The starting design is an antibody Fv, made of a VH and a VL domain, set against transmembrane protein 254 from oysters (Ostreidae). All structures and binding outcomes here are computational predictions, and none comes from an assay.

Target sequence: MADANYFRFVNVGWAILISTGLAVLAWSYHDPEGIPWIFGPLGQLGTFLGKTYPKVIKNIYYGTIVIHVLEALYSIKVCSDKGLSSSATGKWFLQTFVFGFASFLQLNKAKKVKLT

Starting design: VH: QVQLLESGGKLVKPGGSLRLSCAASGFTISEYHMIWIRQAPGKGLEWISYISANGKIIIYADSLMGRFTISRDNAKNSLYLQMNSLRTEDTAVYYCAREGKNEYDYYGGAAVYTHWGQGTLVTVSS VL: DIVMTQSPLSLPVTPGEPASISCRSSQSLVDDDGDTYLEWYLQKPGQSPQLLIYLASKRASGVPDRFSGSGSGTDFTLKISRVEAEDAGVYYCMQSYDDPLTFGGGTKVEIK

Backbone model:
Amino acid sequence: MADANYFRFVNVGWAILISTGLAVLAWSYHDPEGIPWIFGPLGQLGTFLGKTYPKVIKNIYYGTIVIHVLEALYSIKVCSDKGLSSSATGKWFLQTFVFGFASFLQLNKAKKVKLT
Amino acid sequence: QVQLLESGGKLVKPGGSLRLSCAASGFTISEYHMIWIRQAPGKGLEWISYISANGKIIIYADSLMGRFTISRDNAKNSLYLQMNSLRTEDTAVYYCAREGKNEYDYYGGAAVYTHWGQGTLVTVSS
Amino acid sequence: DIVMTQSPLSLPVTPGEPASISCRSSQSLVDDDGDTYLEWYLQKPGQSPQLLIYLASKRASGVPDRFSGSGSGTDFTLKISRVEAEDAGVYYCMQSYDDPLTFGGGTKVEIK
Repeated sequence: MADANYFRFVNVGWAILISTGLAVLAWSYHDPEGIPWIFGPLGQLGTFLGKTYPKVIKNIYYGTIVIHVLEALYSIKVCSDKGLSSSATGKWFLQTFVFGFASFLQLNKAKKVKLT
Repeated sequence: QVQLLESGGKLVKPGGSLRLSCAASGFTISEYHMIWIRQAPGKGLEWISYISANGKIIIYADSLMGRFTISRDNAKNSLYLQMNSLRTEDTAVYYCAREGKNEYDYYGGAAVYTHWGQGTLVTVSS
Repeated sequence: DIVMTQSPLSLPVTPGEPASISCRSSQSLVDDDGDTYLEWYLQKPGQSPQLLIYLASKRASGVPDRFSGSGSGTDFTLKISRVEAEDAGVYYCMQSYDDPLTFGGGTKVEIK
């Protein structure tokens, strides 16, 4: 049975990977030539796509935002079905908005409560 | 300081009804899972009922045969147990309990009940 | 329902001596993450139960080092390395693995 305030941070490896990908995507949309060299080949791809296919990058950028919003909204339902407090639900909503599926990897570990 | 105070226990006749109250102080009752547990005189502990923090999940022990109803009033920060069709085997001290605060996943992500009230005695006798 | 069986039912102990209490579950209490959902409670005379051990082996806040829990799967032990007068009471194991929550029958520790 999950505790009412169950919350776990996303795995550090996933947090780094997703944050890196989101940063490169945002730079590719807003300033493709300004991508720092430390992103290596991923950054070079982001620069190329942002300069050569700006409409494709725009669609990916906003599509990512929409998917993360939908995932965050779905996390509210998952928290409700697990009986979590509103405080914990808010934490899951925010983390899922940023990290998407990686947040669900931790949320889905919460034990379900048997109904009836 | 977290405190739970049960009240309403008294002598009732078989077939009667009684409502127990559990007044919570030092925390918001809707932020935690809450349970009722009873202990017959000279006997062990028996779990009775559960209500989740969001109030959407309510579970009863099968032994109650649908005779008890758990509820709460968030405005009064209180938990209730409505007991109907009372039987002599329902004679017990009734405790309410709150789960422990699980900072940094201290309890492995599970509800562990760390705070108990003092109990209220219900006697069902002719 | 998960049945919890405790032994012994009564345990008279001389102050300063060790004590050992056994608990057995009718099924494994280990989840997919390897956590074991077994708790130990102490009910001192005239008092409400208090948590001693959670996750089979971890001491709750404020619980002295002389209390230790061990075991995994279905067999569990609570040990008191040096029993003191304040340790008298009834000890219960409880599983928090699955609903309904179920308790062992209790072990009464008496100080001689």

Numbering runs sequentially along each chain, with no antibody scheme applied. Residues marked VH or VL belong to the binder.

The Fv gathers together the two ends of the target and a stretch from its middle. VH His33 and CDR-H3 hold target Met1 to Ala4, largely through backbone hydrogen bonds, while VH Asp105 forms a salt bridge with target Arg8. CDR-H2 lies along target Ser80 to Ser85, where a helix gives way to a loop. The VL loops meet the lysine-rich tail at target Lys111 and Lys114. Each variant is built on the best design so far, called the baseline, and compared with it.

VH Glu31 hydrogen-bonds through its backbone to target Asn5. Does VH E31N sacrifice predicted binding strength?

Prediction: Yes, strength is sacrificed, and the starting design remains the baseline. Asparagine makes the same backbone bond, so the contacts do not explain the loss. The charge or reach of glutamate may matter.

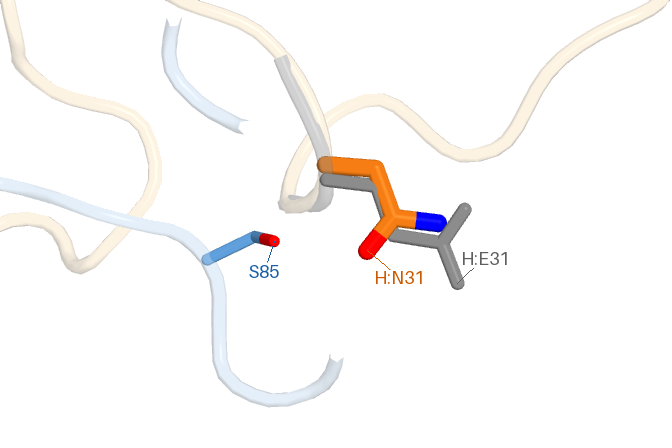
VH E31N is shown near target Ser85, with the old side chain gray, the new one orange and the target blue. Here and below, any dashes link polar atoms that lie close in one sampled model; the text goes by what most predictions agree on, which may be fewer bonds.

VH Ala110 only grazes target Met1, Ala2 and Asp3, and VL Asp98 has no steady target contact. Can a variant with VH A110V and VL D98L out-bind the baseline in the model?

Prediction: Yes, it can, and it becomes the baseline. VH Val110 rests against target Lys111, and VL Leu98 against target Lys114 and Thr116. VL Asp33 and Asp35 gain salt bridges to target Lys111, and VL Asp99 gains a backbone-to-backbone bond with target Lys114. Lysine has a long hydrocarbon stem that nonpolar side chains can cover, which may explain the gain, though neither substitution can be credited alone.

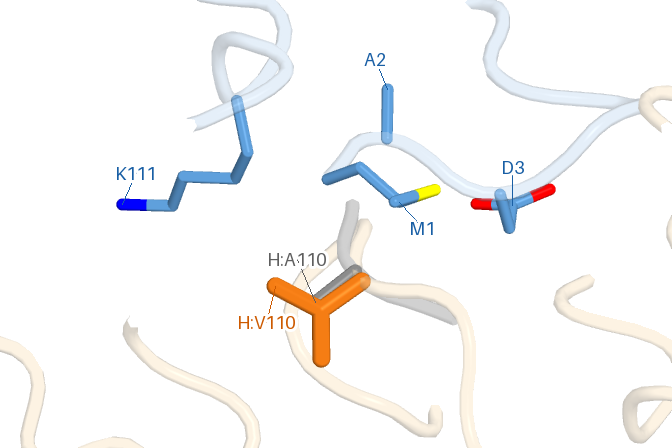
VH A110V is shown with target Met1, Ala2, Asp3 and Lys111.

VH Asn102 lies against target Asp3 and hydrogen-bonds to it. Which direction does predicted binding move with VH N102G?

Prediction: Nowhere; it stays about flat, and the baseline stands. Glycine only brushes target Asp3 and Asn5, and the new backbone bond from VL Asp99 disappears. The asparagine seems dispensable, perhaps because other VH residues also hold target Asp3.

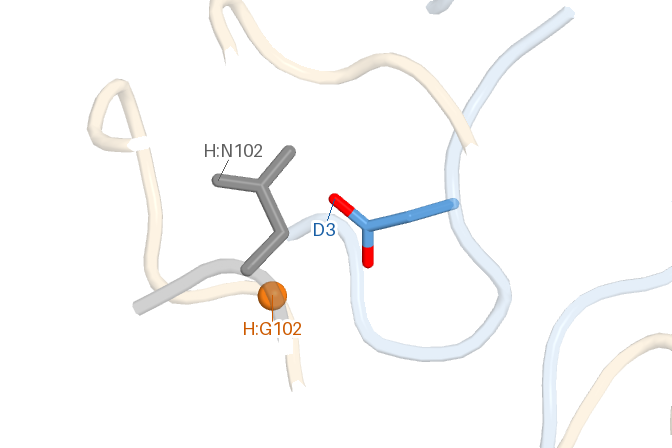
VH N102G is shown with target Asp3.

VH Asn54 hydrogen-bonds to the backbone of target Ser80 and sits against target Gly83, while VL Asp35 pairs with target Lys111. How do VH N54L and VL D35Q together affect modelled complex formation?

Prediction: Complex formation is strongly disfavoured, and both are dropped. VH Leu54 contacts target Ser85 instead, and VL Gln35 finds no steady partner. VH Ser52 and Ala53 lose their hold on target Gly83, and VH Glu31 its packing against target Ser85. Leucine's side chain cannot hydrogen-bond to the end of a helix, which plausibly unsettles this patch, but the lost salt bridge may contribute too.

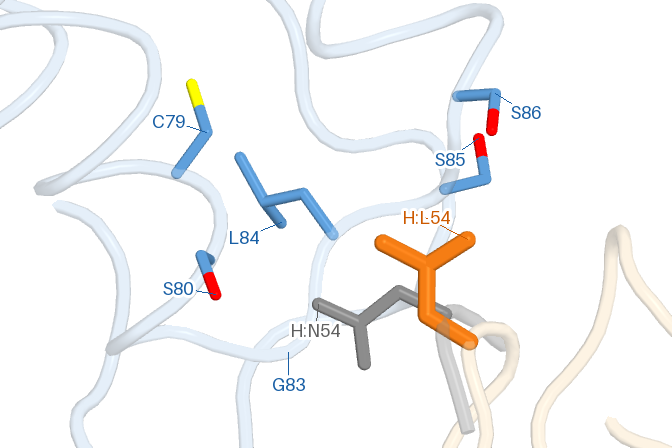
VH N54L is shown with target Cys79, Ser80 and Gly83 to Ser86.

VL Leu98 covers target Lys114 and Thr116. Does VL L98I give up any predicted strength?

Prediction: No, strength is roughly preserved, and leucine stays. Isoleucine keeps the contact with target Lys114 but not Thr116, so covering the lysine may be enough. The VL Asp35 salt bridge also goes without evident cost, which points toward VH N54L as the larger problem in the previous variant.

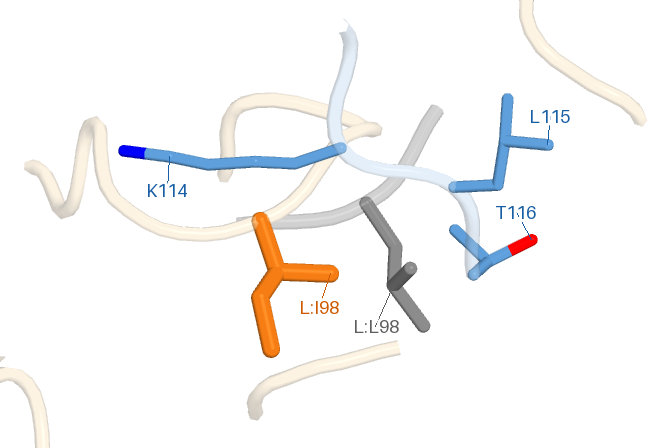
VL L98I is shown with target Lys114, Leu115 and Thr116.

In this baseline VL Tyr37 skims target Lys111 and Lys114, and VL Asp99 bonds backbone to backbone with target Lys114. Can the VL Y37Q and VL D99S variant be expected to out-bind the baseline?

Prediction: No, it ties, and neither is kept. VL Gln37 lightly touches target Met1 and Lys111, and VL Ser99 retains the backbone bond, which needs no particular side chain. New contacts, including a salt bridge from VL Asp32 to target Lys114, bring no net benefit.

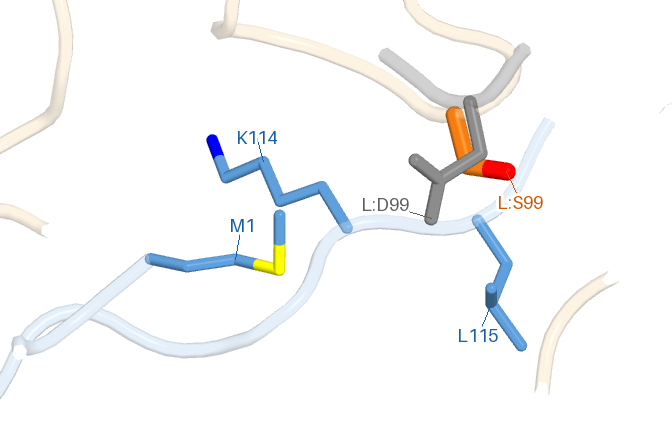
VL D99S is shown with target Met1, Lys114 and Leu115.

VL Pro100 makes only glancing contact with target Thr116. Which way does computed binding move with VL P100R?

Prediction: Upward, and this variant becomes the baseline. Arginine merely grazes target Leu115, and VH Val110 loses its packing against target Lys111, so the contacts do not account for the gain. Replacing proline may let CDR-L3 settle better beside the tail.

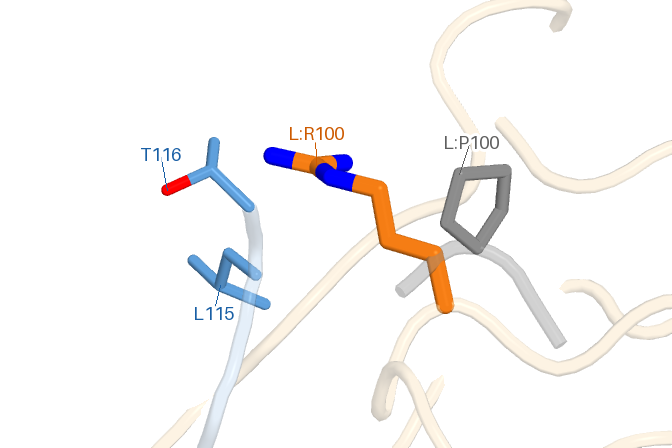
VL P100R is shown with target Leu115 and Thr116.

VH Ser52 sits against target Gly83. What is the predicted effect of VH S52A on complex formation?

Prediction: Complex formation is essentially unaffected, and serine stays. Alanine fits against the same glycine, although neighbouring VH Ala53 loses its backbone bond there. Small size may count for more than the hydroxyl.

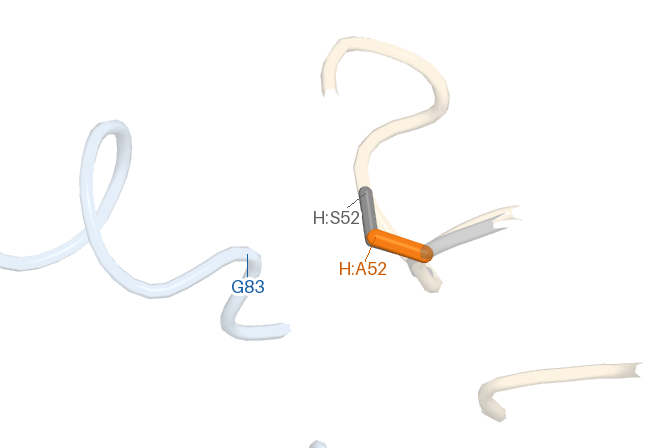
VH S52A is shown with target Gly83.

VH Glu99 contacts target Asp3 and Ala4 and hydrogen-bonds to the backbone of the latter, with its negative charge close to that of the aspartate. Does VH E99N sacrifice modelled strength?

Prediction: No, strength is about the same, and the baseline is unchanged. Asparagine hydrogen-bonds to target Asp3 but gives up target Ala4. VH Ala111 gains packing with target Met1, while VH His33 loses it with target Asp3. Relief from charge repulsion may be offset by the lost contacts.

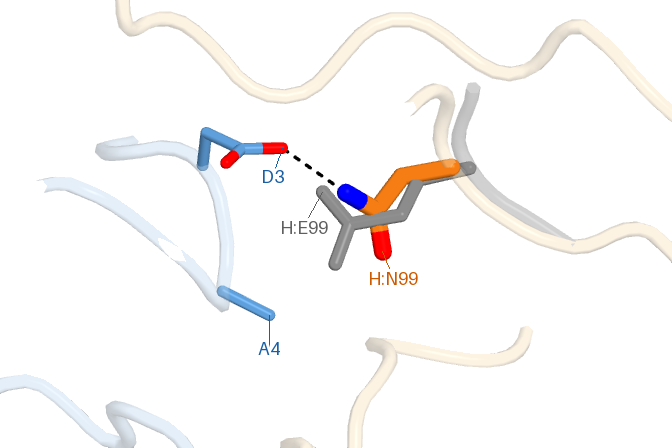
VH E99N is shown with target Asp3 and Ala4.

VH Lys101 lies in CDR-H3 without steady contact with the target. Can the VH K101D variant out-bind the baseline in the model?

Prediction: No, it ties and is set aside. Aspartate finds no partner either, which probably explains why reversing the charge matters so little.

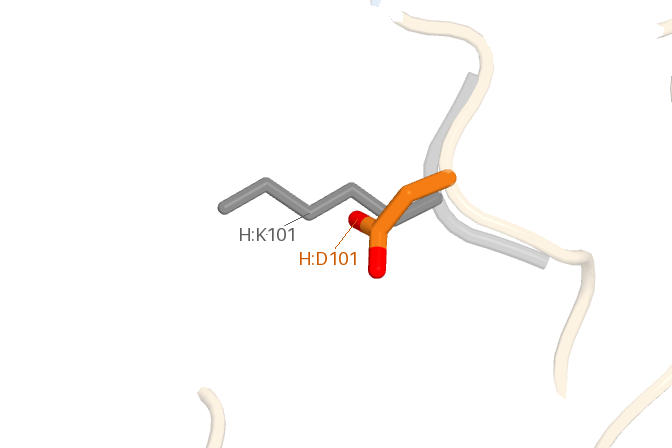
VH K101D is shown, with no target residue near enough to draw.

VL Tyr37 now rests against target Lys111, and VL Tyr97 both covers and hydrogen-bonds to target Lys114. In which direction do VL Y37K and VL Y97G move predicted binding?

Prediction: Neither; it stays about level, and both tyrosines remain. VL Lys37 only brushes target Met1 and Lys111, and VL Gly97 hardly reaches target Lys114. Meanwhile VH Val110 closes on target Lys111 and VL Arg100 on target Leu115, so the tail may have alternative ways to settle.

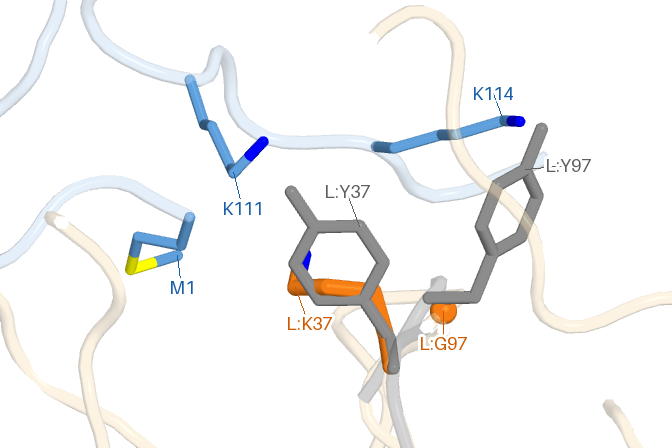
VL Y37K and VL Y97G are shown with target Met1, Lys111 and Lys114.

VH His33 lies against target Met1, Asp3 and Ala4 and hydrogen-bonds to the backbone of target Ala2 and Ala4. VH Ala111 bonds backbone to backbone with target Met1. What do VH H33R and VH A111I do to modelled complex formation?

Prediction: Complex formation is heavily disfavoured, and neither is carried forward. VH Arg33 keeps the bond to target Ala2 and contact with Asp3, but loses Met1 and Ala4. VH Ile111 presses against target Met1 and Asp3 without the backbone bond. VH Ala53 also loses its bond to target Gly83, and VH Glu99 its packing with target Asp3. Larger side chains probably crowd the pocket for the target's N-terminus, though their shares of the loss cannot be separated.

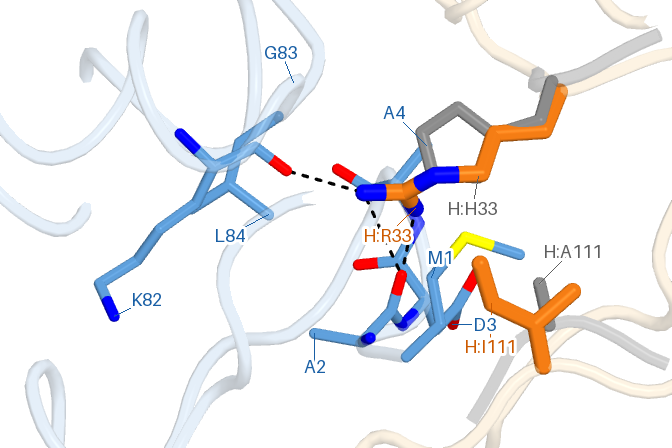
VH H33R and VH A111I are shown with target Met1 to Ala4 and Lys82 to Leu84.

VL Ala60, in CDR-L2, makes no lasting contact with the target. Does VL A60F cost any predicted strength?

Prediction: No, strength is preserved, and alanine stays. Phenylalanine also appears to be out of reach. VH Val110 regains its contact with target Lys111, to no clear effect.

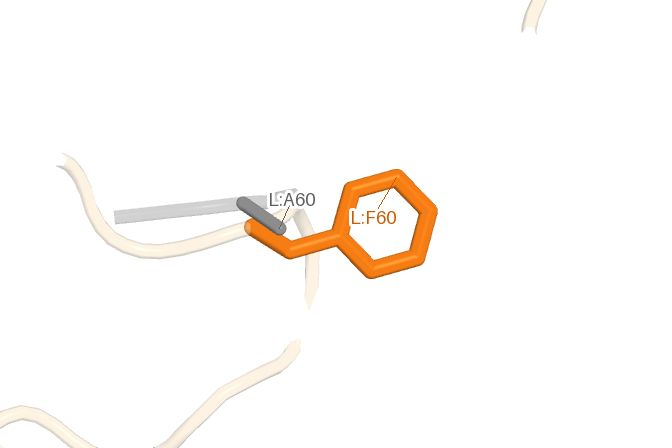
VL A60F is shown, with no target residue close enough to draw.

VH Asn102 still touches and hydrogen-bonds to target Asp3. Can the VH N102M variant be expected to out-bind the baseline?

Prediction: No, it ties, leaving asparagine in place. Methionine makes no steady target contact. Together with the glycine variant, this suggests that the hydrogen bond adds little.

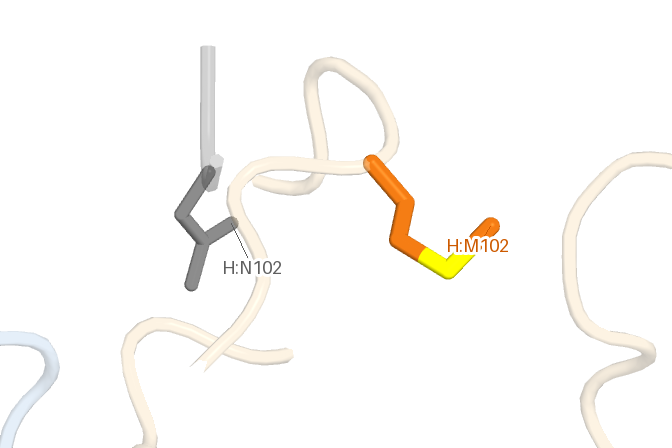
VH N102M is shown with the old binder laid onto the new pose and no target residue near enough to draw.

VH Ser30 grazes target Ser85, and VH Ser52 sits against target Gly83. Which direction does computed binding take with VH S30N and VH S52A?

Prediction: It stays about flat, and the baseline holds. Each new residue touches the target much as the old one did. VH Ala53 again loses its bond to target Gly83, and VH Glu31 loses one to target Ser86, so neither bond seems essential.

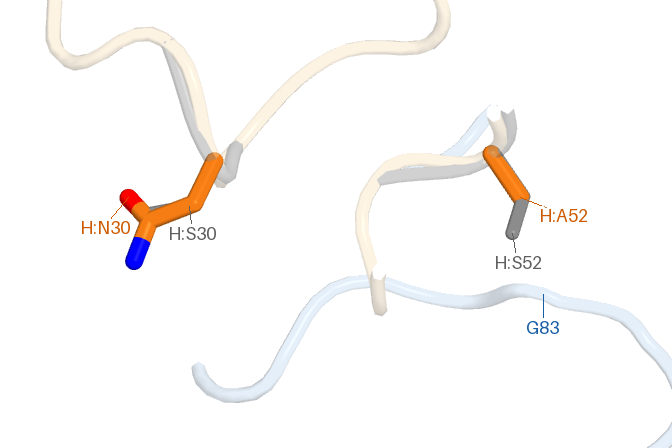
VH S52A and VH S30N are shown with target Gly83.

VL Tyr37 lies against target Lys111. How does VL Y37Q on its own affect predicted complex formation?

Prediction: Complex formation is largely unaffected, and tyrosine is retained. Glutamine makes only faint contact with the lysine, while VH Val110 packs against it and VL Arg100 against target Leu115. As in the other variants at this position, the aromatic ring appears replaceable.

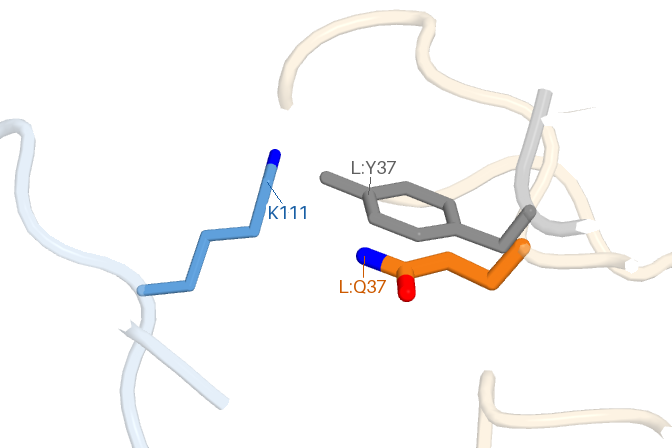
VL Y37Q is shown with target Lys111.

VH Glu99 contacts target Asp3 and bonds to the backbone of target Ala4, while VL Arg100 skims target Leu115. Do VH E99T and VL R100P together sacrifice predicted strength?

Prediction: Yes, strength is sacrificed, and both are discarded. VH Thr99 only brushes target Asp3, and VL Pro100 has no steady contact. VH His33 loses its packing with target Asp3 and VL Leu98 with target Thr116, though VH Val110 regains target Lys111. Restoring proline undoes an earlier gain and could explain the decline by itself, so the effect of threonine is uncertain.

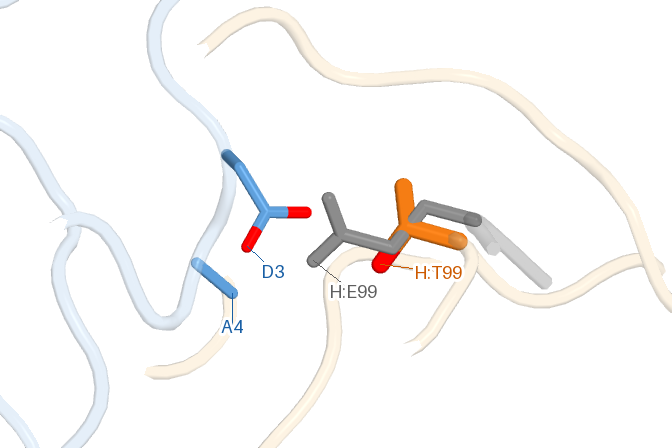
VH E99T is shown with target Asp3 and Ala4.

The best design overall carries VH A110V, VL D98L and VL P100R. It is predicted to bind far better than the starting design, and its interface is modelled with confidence.

Final design: VH: QVQLLESGGKLVKPGGSLRLSCAASGFTISEYHMIWIRQAPGKGLEWISYISANGKIIIYADSLMGRFTISRDNAKNSLYLQMNSLRTEDTAVYYCAREGKNEYDYYGGVAVYTHWGQGTLVTVSS VL: DIVMTQSPLSLPVTPGEPASISCRSSQSLVDDDGDTYLEWYLQKPGQSPQLLIYLASKRASGVPDRFSGSGSGTDFTLKISRVEAEDAGVYYCMQSYLDRLTFGGGTKVEIK

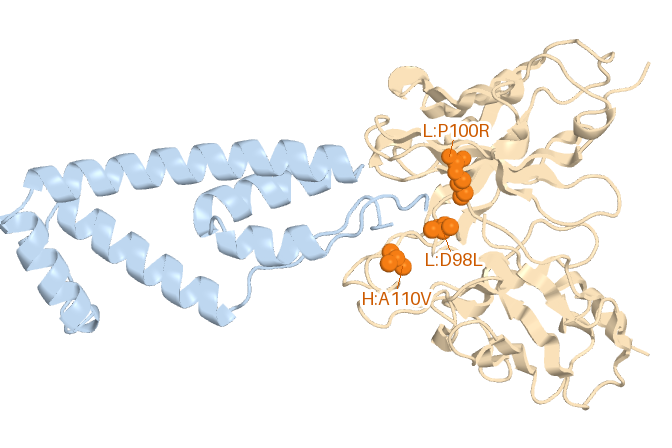
The whole final complex is shown with the target pale blue, the binder pale orange and the side chains that differ from the start as orange spheres.

The predictions favour a binder that holds target Met1 to Ala4 by the backbone, using histidine at VH 33 and the small VH Gly109 and Ala111. Along target Ser80 to Ser86, they favour a hydrogen-bonding asparagine at VH 54, a small residue at VH 52, and glutamate over asparagine at VH 31. At the tail they favour leucine or isoleucine at VL 98 against target Lys114, a change made together with valine at VH 110, and arginine over proline at VL 100. Aspartates at VL 31, VL 33 and VH 105 complement target Lys111 and Arg8, although their individual value is untested.

VH 101, VH 102, VL 37 and VL 60 tolerate the replacements tried, with no predicted gain. The changes most worth avoiding, each seen only in a paired variant, are added bulk around the target's N-terminus and a nonpolar side chain in place of VH Asn54.